# Recognition of a Winogradskyella PsbP Protein by a Helical Minibinder

## The target and its site

The target is a PsbP protein from the bacterium Winogradskyella, and the sequence shown may be a single domain of it. The binder is a minibinder of 64 residues.

Target sequence: MKSTLYIVVFCFCFSFAKSQNKNLKTYKFGAYKLNYPKAWKIQKNPFGFQLLPKEKELIKKRAAFVYIINSKIKKFIGKTDIVSYLKQYAETPDHHIKSKSFRITEIKDNAKYQYKITSEIVFVLSDEISTRVEYFNFSGEFVSSIMYQARKDIFEKYKNDAMLIINSIQQR

Starting binder sequence: MKKIKLTKKEVKEIAKEYAERYPTGLNAYFSLAYVVFNYPNIADDKTILEIIKLYDKYYEEKQK

Computed backbone of the complex, before any changes:
Amino acid sequence: MKSTLYIVVFCFCFSFAKSQNKNLKTYKFGAYKLNYPKAWKIQKNPFGFQLLPKEKELIKKRAAFVYIINSKIKKFIGKTDIVSYLKQYAETPDHHIKSKSFRITEIKDNAKYQYKITSEIVFVLSDEISTRVEYFNFSGEFVSSIMYQARKDIFEKYKNDAMLIINSIQQR
Amino acid sequence: MKKIKLTKKEVKEIAKEYAERYPTGLNAYFSLAYVVFNYPNIADDKTILEIIKLYDKYYEEKQK
């Protein structure tokens, strides 16, 4: 019963992913891989990489992107410590941000991501609002943050592409 | 824009300051990443990697 249900659900998800593969590229990083639209590009740096739509002005201004970061954490005891960690992270001032609002949401029954933070941010050097959604994976002594951020006026335009990237991250 | 040349002492001081200032690695990494992504020519890659390496060292020492 349980195994049969998982097989049916897996096949259904595979069929959806397969129907979108014609315009997708794969990027491998460490023990993981992700898929991304060929209308996006990888940009590497000392912190790893980010993904951006192939739009010259958007790349120049970094107006829409997906970014992945890993950080070592203290050992946590249960859900209360994790929520406290995320509140501390979200509430900590940053010299680059002049205003920020956020909401932390627990994601139930998701094997990859246990929490998300949705934020609206104004950076010190800009009058424009950016919208950010961050998905968090807590595993062992590490937290991974997988982030989609875009200027508010284009956030919805690239959101489906960004979510495709975020949901495609898996072990190789 | 010309790249900023940092001494070994300045690199160490920056990494220490980030480890002391930010309560989570996510905060520090996003703050450093903001600079690197928005000003990609501010320092060479070797210097940025050394700051990250030293930050990770100091942050781990702080967690003990």

Every structure and every outcome described here is computed: the text reports predicted shifts in binding, and none of them has been measured.

The site on the target combines three kinds of surface. Strands supply a largely hydrophobic floor that includes Tyr67, Ile69, Phe136, Val143 and Met147, with the small polar residues Ser71 and Ser145 among them. A helix contributes Gln88, Tyr85 and Tyr89 along one side. Loops form the rest of the border, with Asn45, Pro46 and Phe47 in one stretch and Thr92 to His96 in another.

The starting binder covers this site mostly with its second helix. Leu26 and Phe30 of the binder lie over the strand floor, while Tyr29, Leu32 and Ala33 gather around the target's Phe47. Asn27 reaches the target's helix, Tyr34 meets His96 and Phe123, and the binder's third helix adds contacts to Pro46 and Phe47. In each trial below, the template is the best design so far.

## The strand floor and the Tyr89 side

Trial 1 makes two replacements in helix 2, Leu26Phe and Ala33Val. Benchmarked against the template, the Leu26Phe, Ala33Val variant ranks lower for predicted binding, so the template is unchanged. Leu26 of the template touches the target's Ser71, Tyr85, Tyr89, Phe136, Val143 and Ser145. Phe26 gives up Ser71 and Val143 and meets Ile73 instead, while Val33 still rests against Phe47 and Tyr67, as Ala33 does. The larger aromatic ring may fit the floor less well than leucine, but the trial does not separate the two replacements.

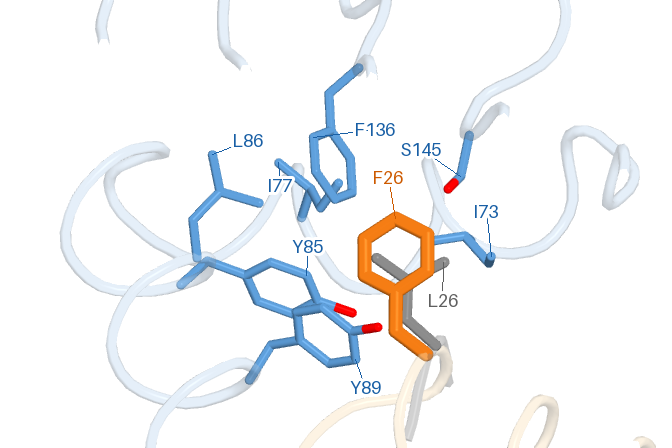
Leu26Phe in close-up, with the old side chain in gray, the new one in orange, and target residues including Ile73, Tyr89, Phe136 and Ser145 in blue. The close-ups each come from a single predicted structure, whose polar contacts are dashed; some don't hold up in repeat predictions, and the text doesn't count them.

Trial 2 turns to the loop before helix 2 and to the helix's first turn, with Tyr22Phe and Asn27His. If Tyr22Phe and Asn27His are applied to the binder, predicted binding goes down sharply, and the template stays in place. In the template, the side chain of Asn27 hydrogen-bonds to the backbone of the target's Tyr89 and lies against Tyr89 and Thr92, while Tyr22 has only slight contact with Thr92, Pro93 and His95. The model does not place either new side chain reliably, so there are no new contacts to interpret. Losing the asparagine's hydrogen bond could contribute, though the effect cannot be assigned to one replacement.

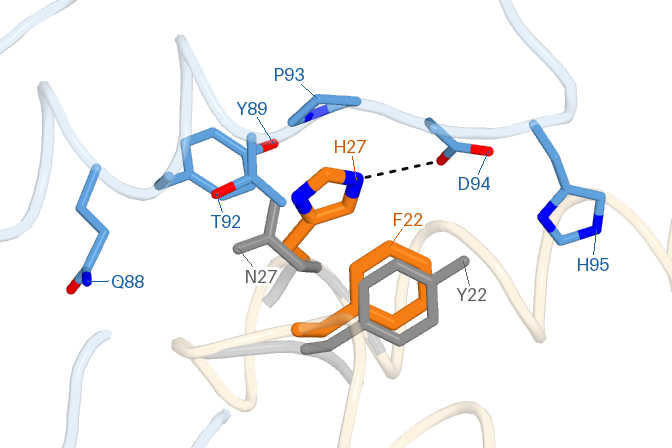
Asn27His and Tyr22Phe in close-up, with target residues including Tyr89, Thr92 and His95.

## Around the target's Phe47

Trial 3 replaces Ala33 in helix 2 and Tyr59 in helix 3, as Ala33Leu and Tyr59Leu. The Ala33Leu, Tyr59Leu mutant is expected to bind the target more avidly than the template, and both replacements are carried forward. Leu33 touches the same target residues as Ala33, Phe47 and Tyr67, but with a larger hydrophobic side chain. Tyr59 only grazes the target's Lys72, and Leu59 has no lasting contact. Nearby, Val36 gains Pro46 and Leu49 gains Phe47, while Phe37 gives up Tyr67. Better filling around Phe47 is a plausible reason, but the two replacements arrive together and the gain belongs to the pair.

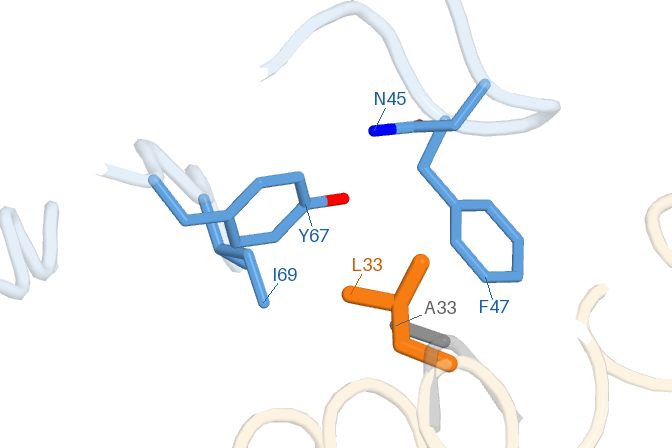
Ala33Leu in close-up, with the target's Asn45, Phe47, Tyr67 and Ile69.

Trial 4 combines Leu32Ile in helix 2 with Glu60Lys in helix 3. Benchmarked against the template, the Leu32Ile, Glu60Lys variant ranks lower for predicted binding, and neither replacement is kept. Ile32 still touches the target's Phe47, as Leu32 does, but Ile48 and Leu49 of the binder both let go of that residue. Tyr29 gains Ser71 and Phe30 gains Ser145. Glu60 has no steady partner on the target, whereas Lys60 sits near the target's Lys72, where like charges should repel. That repulsion may explain part of the loss, but the branched isoleucine cannot be ruled out.

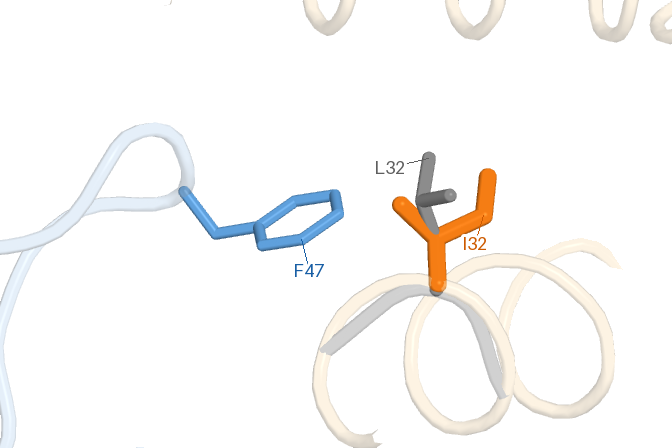
Leu32Ile in close-up, beside the target's Phe47.

## The first turn of helix 2

Trial 5 returns to Asn27 with Asn27Met and adds Glu60Arg in helix 3. If Asn27Met and Glu60Arg are applied to the binder, predicted binding falls steeply, so the template stands. Asn27 again starts with its side-chain hydrogen bond to the backbone of the target's Tyr89 and its contacts with Tyr89 and Thr92. Neither Met27 nor Arg60 is positioned with any certainty. Methionine cannot replace the asparagine's amide group, which is a possible reason for the drop, but the change at position 60 clouds the reading.

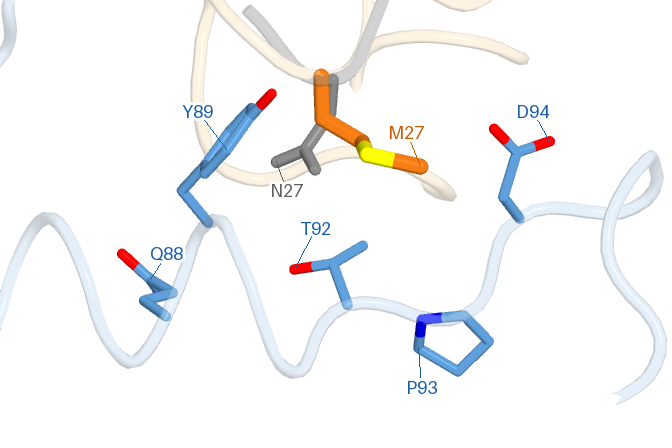
Asn27Met in close-up, with target residues including Gln88, Tyr89 and Thr92.

Trial 6 makes a single replacement, Leu26Met. The Leu26Met mutant is expected to bind the target far less avidly than the template, which therefore remains. Leu26 of the template touches the target's Ser71, Tyr89, Phe136, Val143 and Ser145. Met26 keeps Tyr89 and Phe136 and adds Ile73 and Tyr85, but loses Ser71, Val143 and Ser145. Methionine is also hydrophobic, so greasiness alone is not enough here. The likelier difference is shape, since the longer chain settles over a different part of the floor.

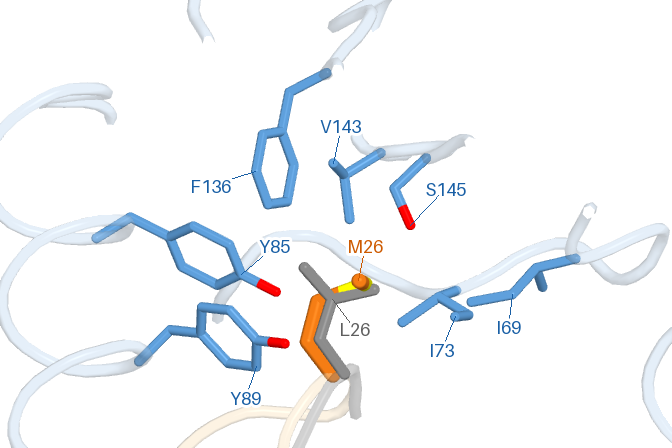
Leu26Met in close-up, with target residues including Ile73, Tyr89, Phe136, Val143 and Ser145.

## Across the strand floor

Trial 7 makes the replacement Phe30Tyr at the middle of helix 2. Benchmarked against the template, the Phe30Tyr variant ranks about equally for predicted binding and is not carried forward. Tyr30 keeps every target neighbor of Phe30, namely Tyr67, Ile69, Tyr89 and Met147, and adds a hydrogen bond to Ser145. Elsewhere, the binder's Glu60 gains a salt bridge with the target's Lys72. The new hydroxyl may gain little overall because it must give up water to reach its partner.

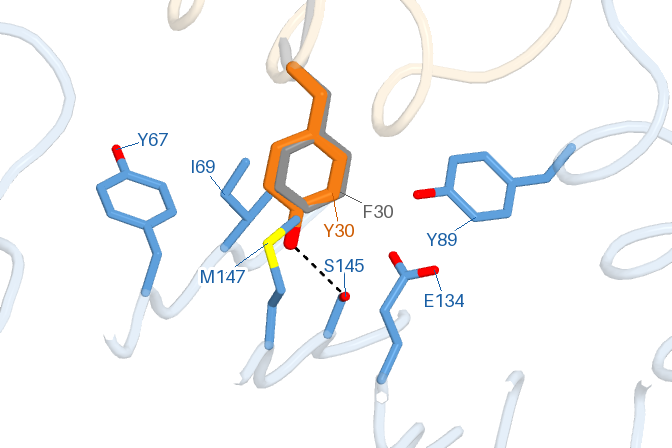
Phe30Tyr in close-up, with target residues including Tyr67, Ile69, Tyr89, Ser145 and Met147.

Trial 8 tests position 33 alone, with Leu33Val. If Leu33Val is applied to the binder, predicted binding goes down, and Leu33 stays in the template. Both side chains touch the target's Phe47 and Tyr67, and Phe30 even gains Ser145 in the variant. The list of neighbors therefore does not account for the loss. Valine is smaller, so it probably covers less of the same hydrophobic surface.

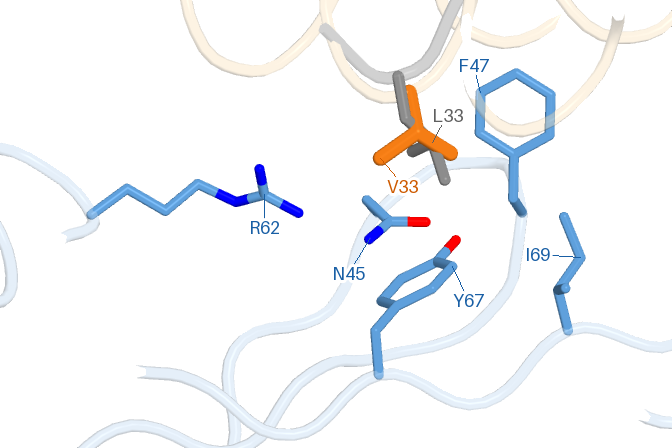
Leu33Val in close-up, with target residues including Phe47, Tyr67 and Ile69.

Trial 9 pairs Leu26Thr in helix 2 with Leu49Ile in helix 3. The Leu26Thr, Leu49Ile mutant is expected to bind the target far less avidly than the template, so both leucines stay. In the template, Leu26 sits on the target's Ser71, Tyr89, Phe136, Val143 and Ser145, and Leu49 on Phe47. The model gives no dependable position for either new side chain. Threonine is smaller and more polar than leucine, which suits a greasy floor poorly, although Leu49Ile may share in the effect.

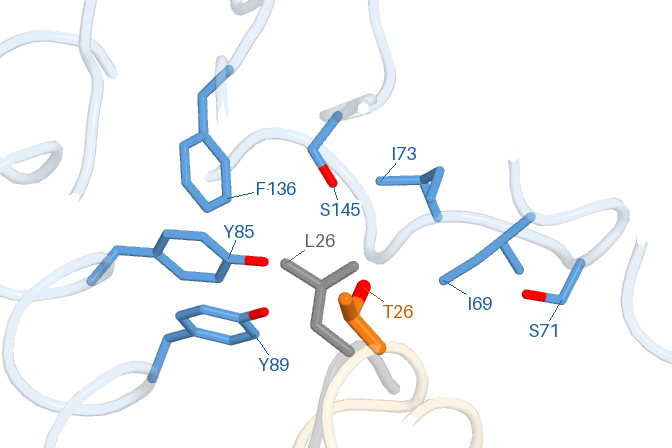
Leu26Thr in close-up, with target residues including Ser71, Tyr89, Phe136 and Ser145.

Trial 10 makes one replacement, Tyr29Lys, in helix 2. Benchmarked against the template, the Tyr29Lys variant ranks higher for predicted binding and becomes the new template. Lys29 keeps the contacts of Tyr29 with the target's Phe47 and Ile69, and its side chain adds a hydrogen bond to the backbone of Asn70. Phe30 also gains Ser145. Lysine appears to serve two needs here, with a long carbon chain for the hydrophobic neighbors and a charged end for the exposed strand backbone.

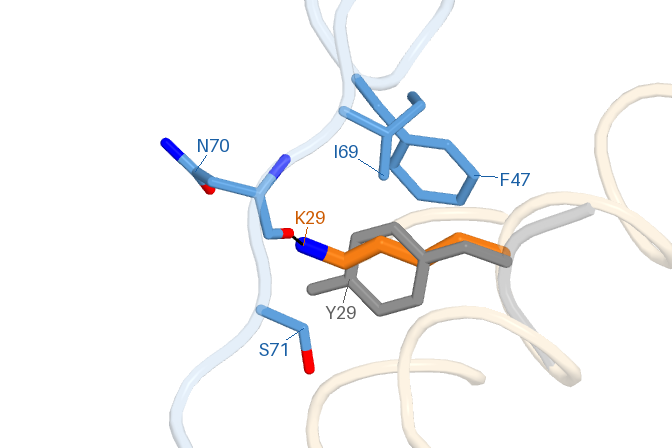
Tyr29Lys in close-up, with the target's Phe47, Ile69, Asn70 and Ser71.

## From Phe47 to the His96 rim

Trial 11 makes the replacement Leu32Tyr. If Leu32Tyr is applied to the binder, predicted binding drops by a wide margin, and the template keeps Leu32. Tyr32 still touches the target's Phe47, but contacts shift elsewhere. Tyr22 loses Thr92 and His95, and Leu26 loses Ile69, while Thr24 gains Gln88, Val35 gains His96 and Leu49 gains Pro46. The bulkier ring may push the helix out of its preferred seat.

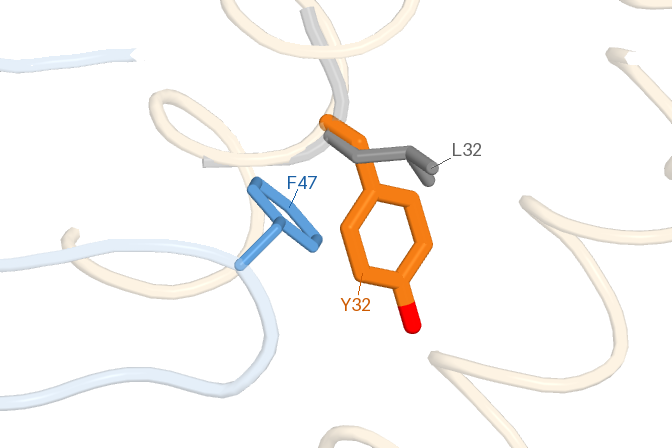
Leu32Tyr in close-up, beside the target's Phe47.

Trial 12 repeats Phe30Tyr, now on the template that carries Lys29. The Phe30Tyr mutant is expected to bind the target about as well as the template does, so Phe30 stays. All the target neighbors of Phe30 are kept, Ser145 among them, and Tyr30 again adds a hydrogen bond to Ser145. As before, the cost of stripping water from the hydroxyl may cancel the benefit.

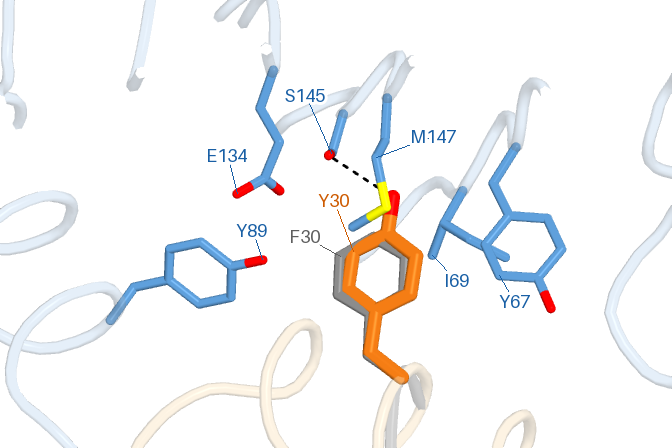
Phe30Tyr on the later template in close-up, with target residues including Tyr67, Tyr89, Ser145 and Met147.

Trial 13 combines Tyr34Trp in helix 2 with Leu49Lys in helix 3. Benchmarked against the template, the Tyr34Trp, Leu49Lys variant ranks about equally for predicted binding, and neither replacement is adopted. Trp34 keeps the target's His96, Phe123 and Leu125 and adds Val124, as a larger aromatic side chain can. Lys49 exchanges Phe47 for Pro46. Tyr22 loses Thr92 and His95, and Phe30 loses Ser145. Gains and losses may offset each other, but the pair hides what each replacement does.

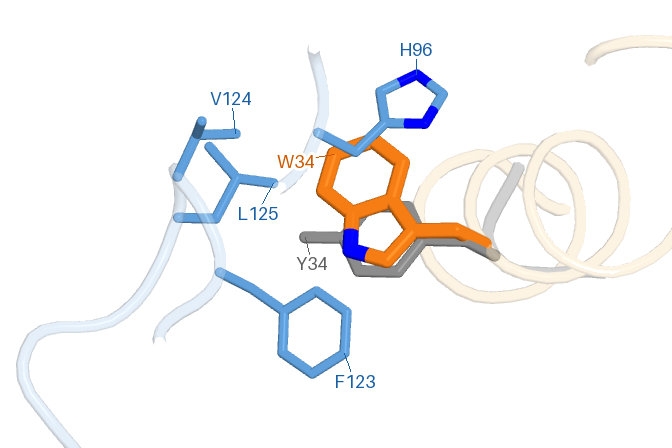
Tyr34Trp in close-up, with the target's His96, Phe123, Val124 and Leu125.

Trial 14 makes the replacement Ser31Gly. If Ser31Gly is applied to the binder, predicted binding goes down, and Ser31 remains. Ser31 hydrogen-bonds to the target's His96, while Gly31, which has no side chain to offer, keeps no steady contact. Phe30 also loses Ser145. The missing hydrogen bond is the most direct explanation.

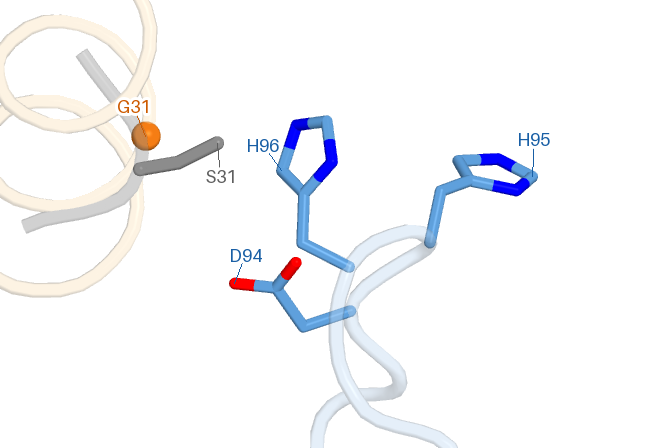
Ser31Gly in close-up, with the target's Asp94, His95 and His96.

## The helix start, the center and the loop

Trial 15 makes the replacement Gly25Gln at the start of helix 2. The Gly25Gln mutant is expected to bind the target about as well as the template does, and it is not carried forward. Gly25 has only a light touch on the target's Ser71. Gln25 lies against Ser71, hydrogen-bonds to it and also hydrogen-bonds to the backbone of Lys72, while Phe30 loses Ser145. These contacts would suggest a gain, and they do not explain why none is predicted.

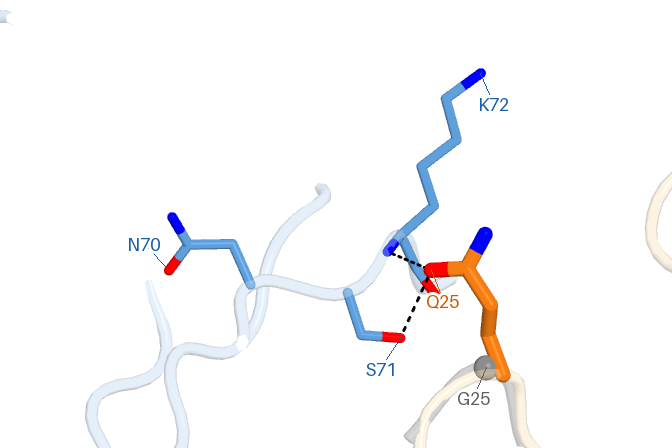
Gly25Gln in close-up, with the target's Asn70, Ser71 and Lys72.

Trial 16 changes two central positions of helix 2, with Lys29Phe and Leu33Gly. Benchmarked against the template, the Lys29Phe, Leu33Gly variant ranks far lower for predicted binding, so Lys29 and Leu33 stay. Phe29 keeps the target's Phe47 and Ile69 and adds Ser71, but loses the hydrogen bond to the backbone of Asn70. Leu33 lies firmly on Asn45, Phe47, Tyr67 and Ile69, whereas Gly33 retains only faint contact with the first three. Leu26 also loses Ser145, Ser31 its hydrogen bond to His96, and Tyr34 its contact with Leu125. Removing a hydrophobic side chain from the center is a likely cause, but the trial does not isolate it.

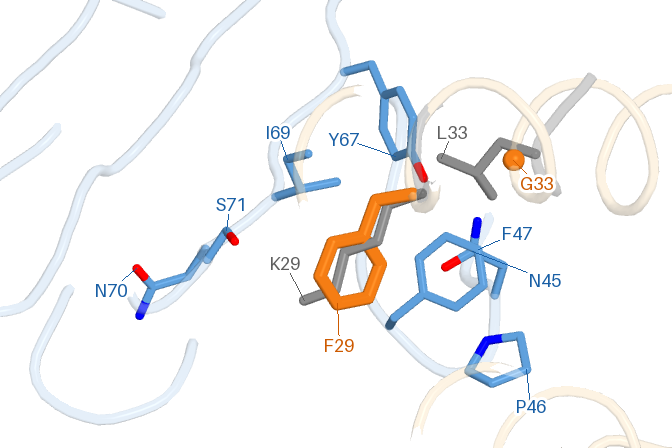
Lys29Phe and Leu33Gly in close-up, with target residues including Phe47, Tyr67, Ile69 and Asn70.

Trial 17 pairs Pro23Ser, in the loop before helix 2, with Gln63Trp near the end of helix 3. If Pro23Ser and Gln63Trp are applied to the binder, predicted binding goes down, and the template is kept. Pro23 rests against the target's Gln88 and Thr92. Ser23 stays against Gln88 and hydrogen-bonds to both residues, and Trp63 finds new contacts with Ile73 and Lys74, where Gln63 has none. Leu33, however, loses Ile69. The added contacts do not explain the decline, and the trial cannot say which replacement causes it.

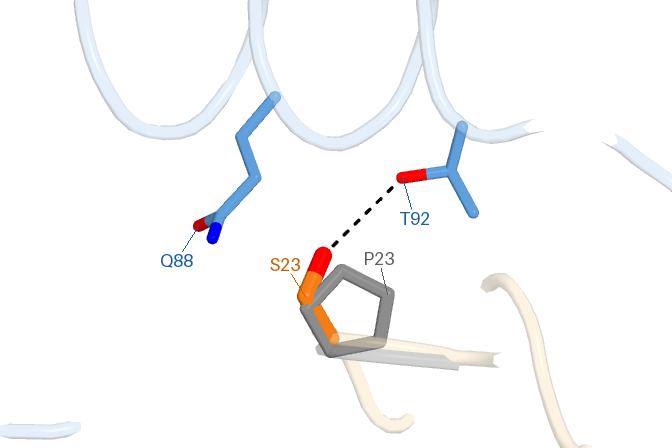
Pro23Ser in close-up, with the target's Gln88 and Thr92.

## The complete interface

The best design overall is the template from trial 10. It differs from the starting binder by Tyr29Lys, Ala33Leu and Tyr59Leu, and its predicted binding is far better than that of the start. The model is confident in its interface.

Final binder sequence: MKKIKLTKKEVKEIAKEYAERYPTGLNAKFSLLYVVFNYPNIADDKTILEIIKLYDKYLEEKQK

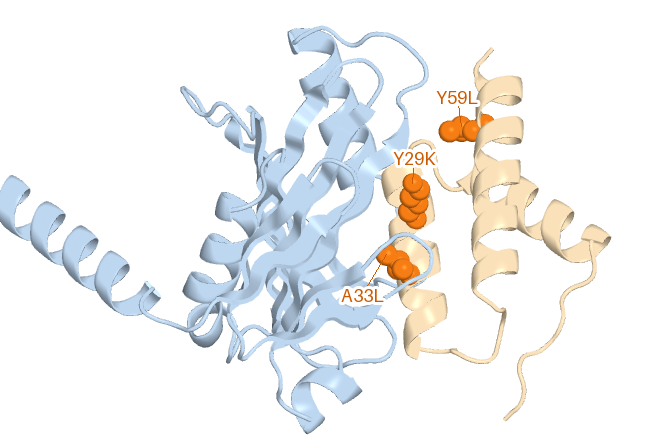
The whole final complex, with the target in pale blue, the binder in pale orange, and the side chains that differ from the start as orange spheres.

## What this target wants from a binder

The predictions favor a helix that lays hydrophobic side chains along the target's strand floor and around Phe47, with a few polar groups placed at the edges. Position 26 calls for leucine. Methionine alone is predicted to be much worse, and phenylalanine and threonine also fare badly, though each is tested with a partner. Position 33 favors leucine over valine in a direct comparison, and the paired trials with alanine and glycine agree that a sizeable hydrophobic side chain helps. Position 32 also favors leucine: tyrosine is clearly too disruptive, while the case against isoleucine is clouded by a second replacement.

Among the polar positions, lysine is preferred to tyrosine at position 29, where it reaches both Phe47 and the backbone of Asn70. Serine at position 31 is worth keeping for His96. Asparagine at position 27 appears important for the backbone of Tyr89, but both trials against it include another replacement. Proline at position 23 has similarly tentative support.

Some positions are more tolerant. Position 30 accepts phenylalanine or tyrosine, and position 25 accepts glycine or glutamine. Tryptophan at position 34 looks acceptable, though it is tested only alongside Leu49Lys.

The predictions advise against shrinking or reshaping the central leucines. Placing positive charge at position 60, near the target's Lys72, is also a doubtful choice, though it is never tested alone. Finally, an added contact is not a gain in itself: several replacements acquire new hydrogen bonds or neighbors with no predicted improvement, so fit across the whole helix deserves more weight than any single new interaction.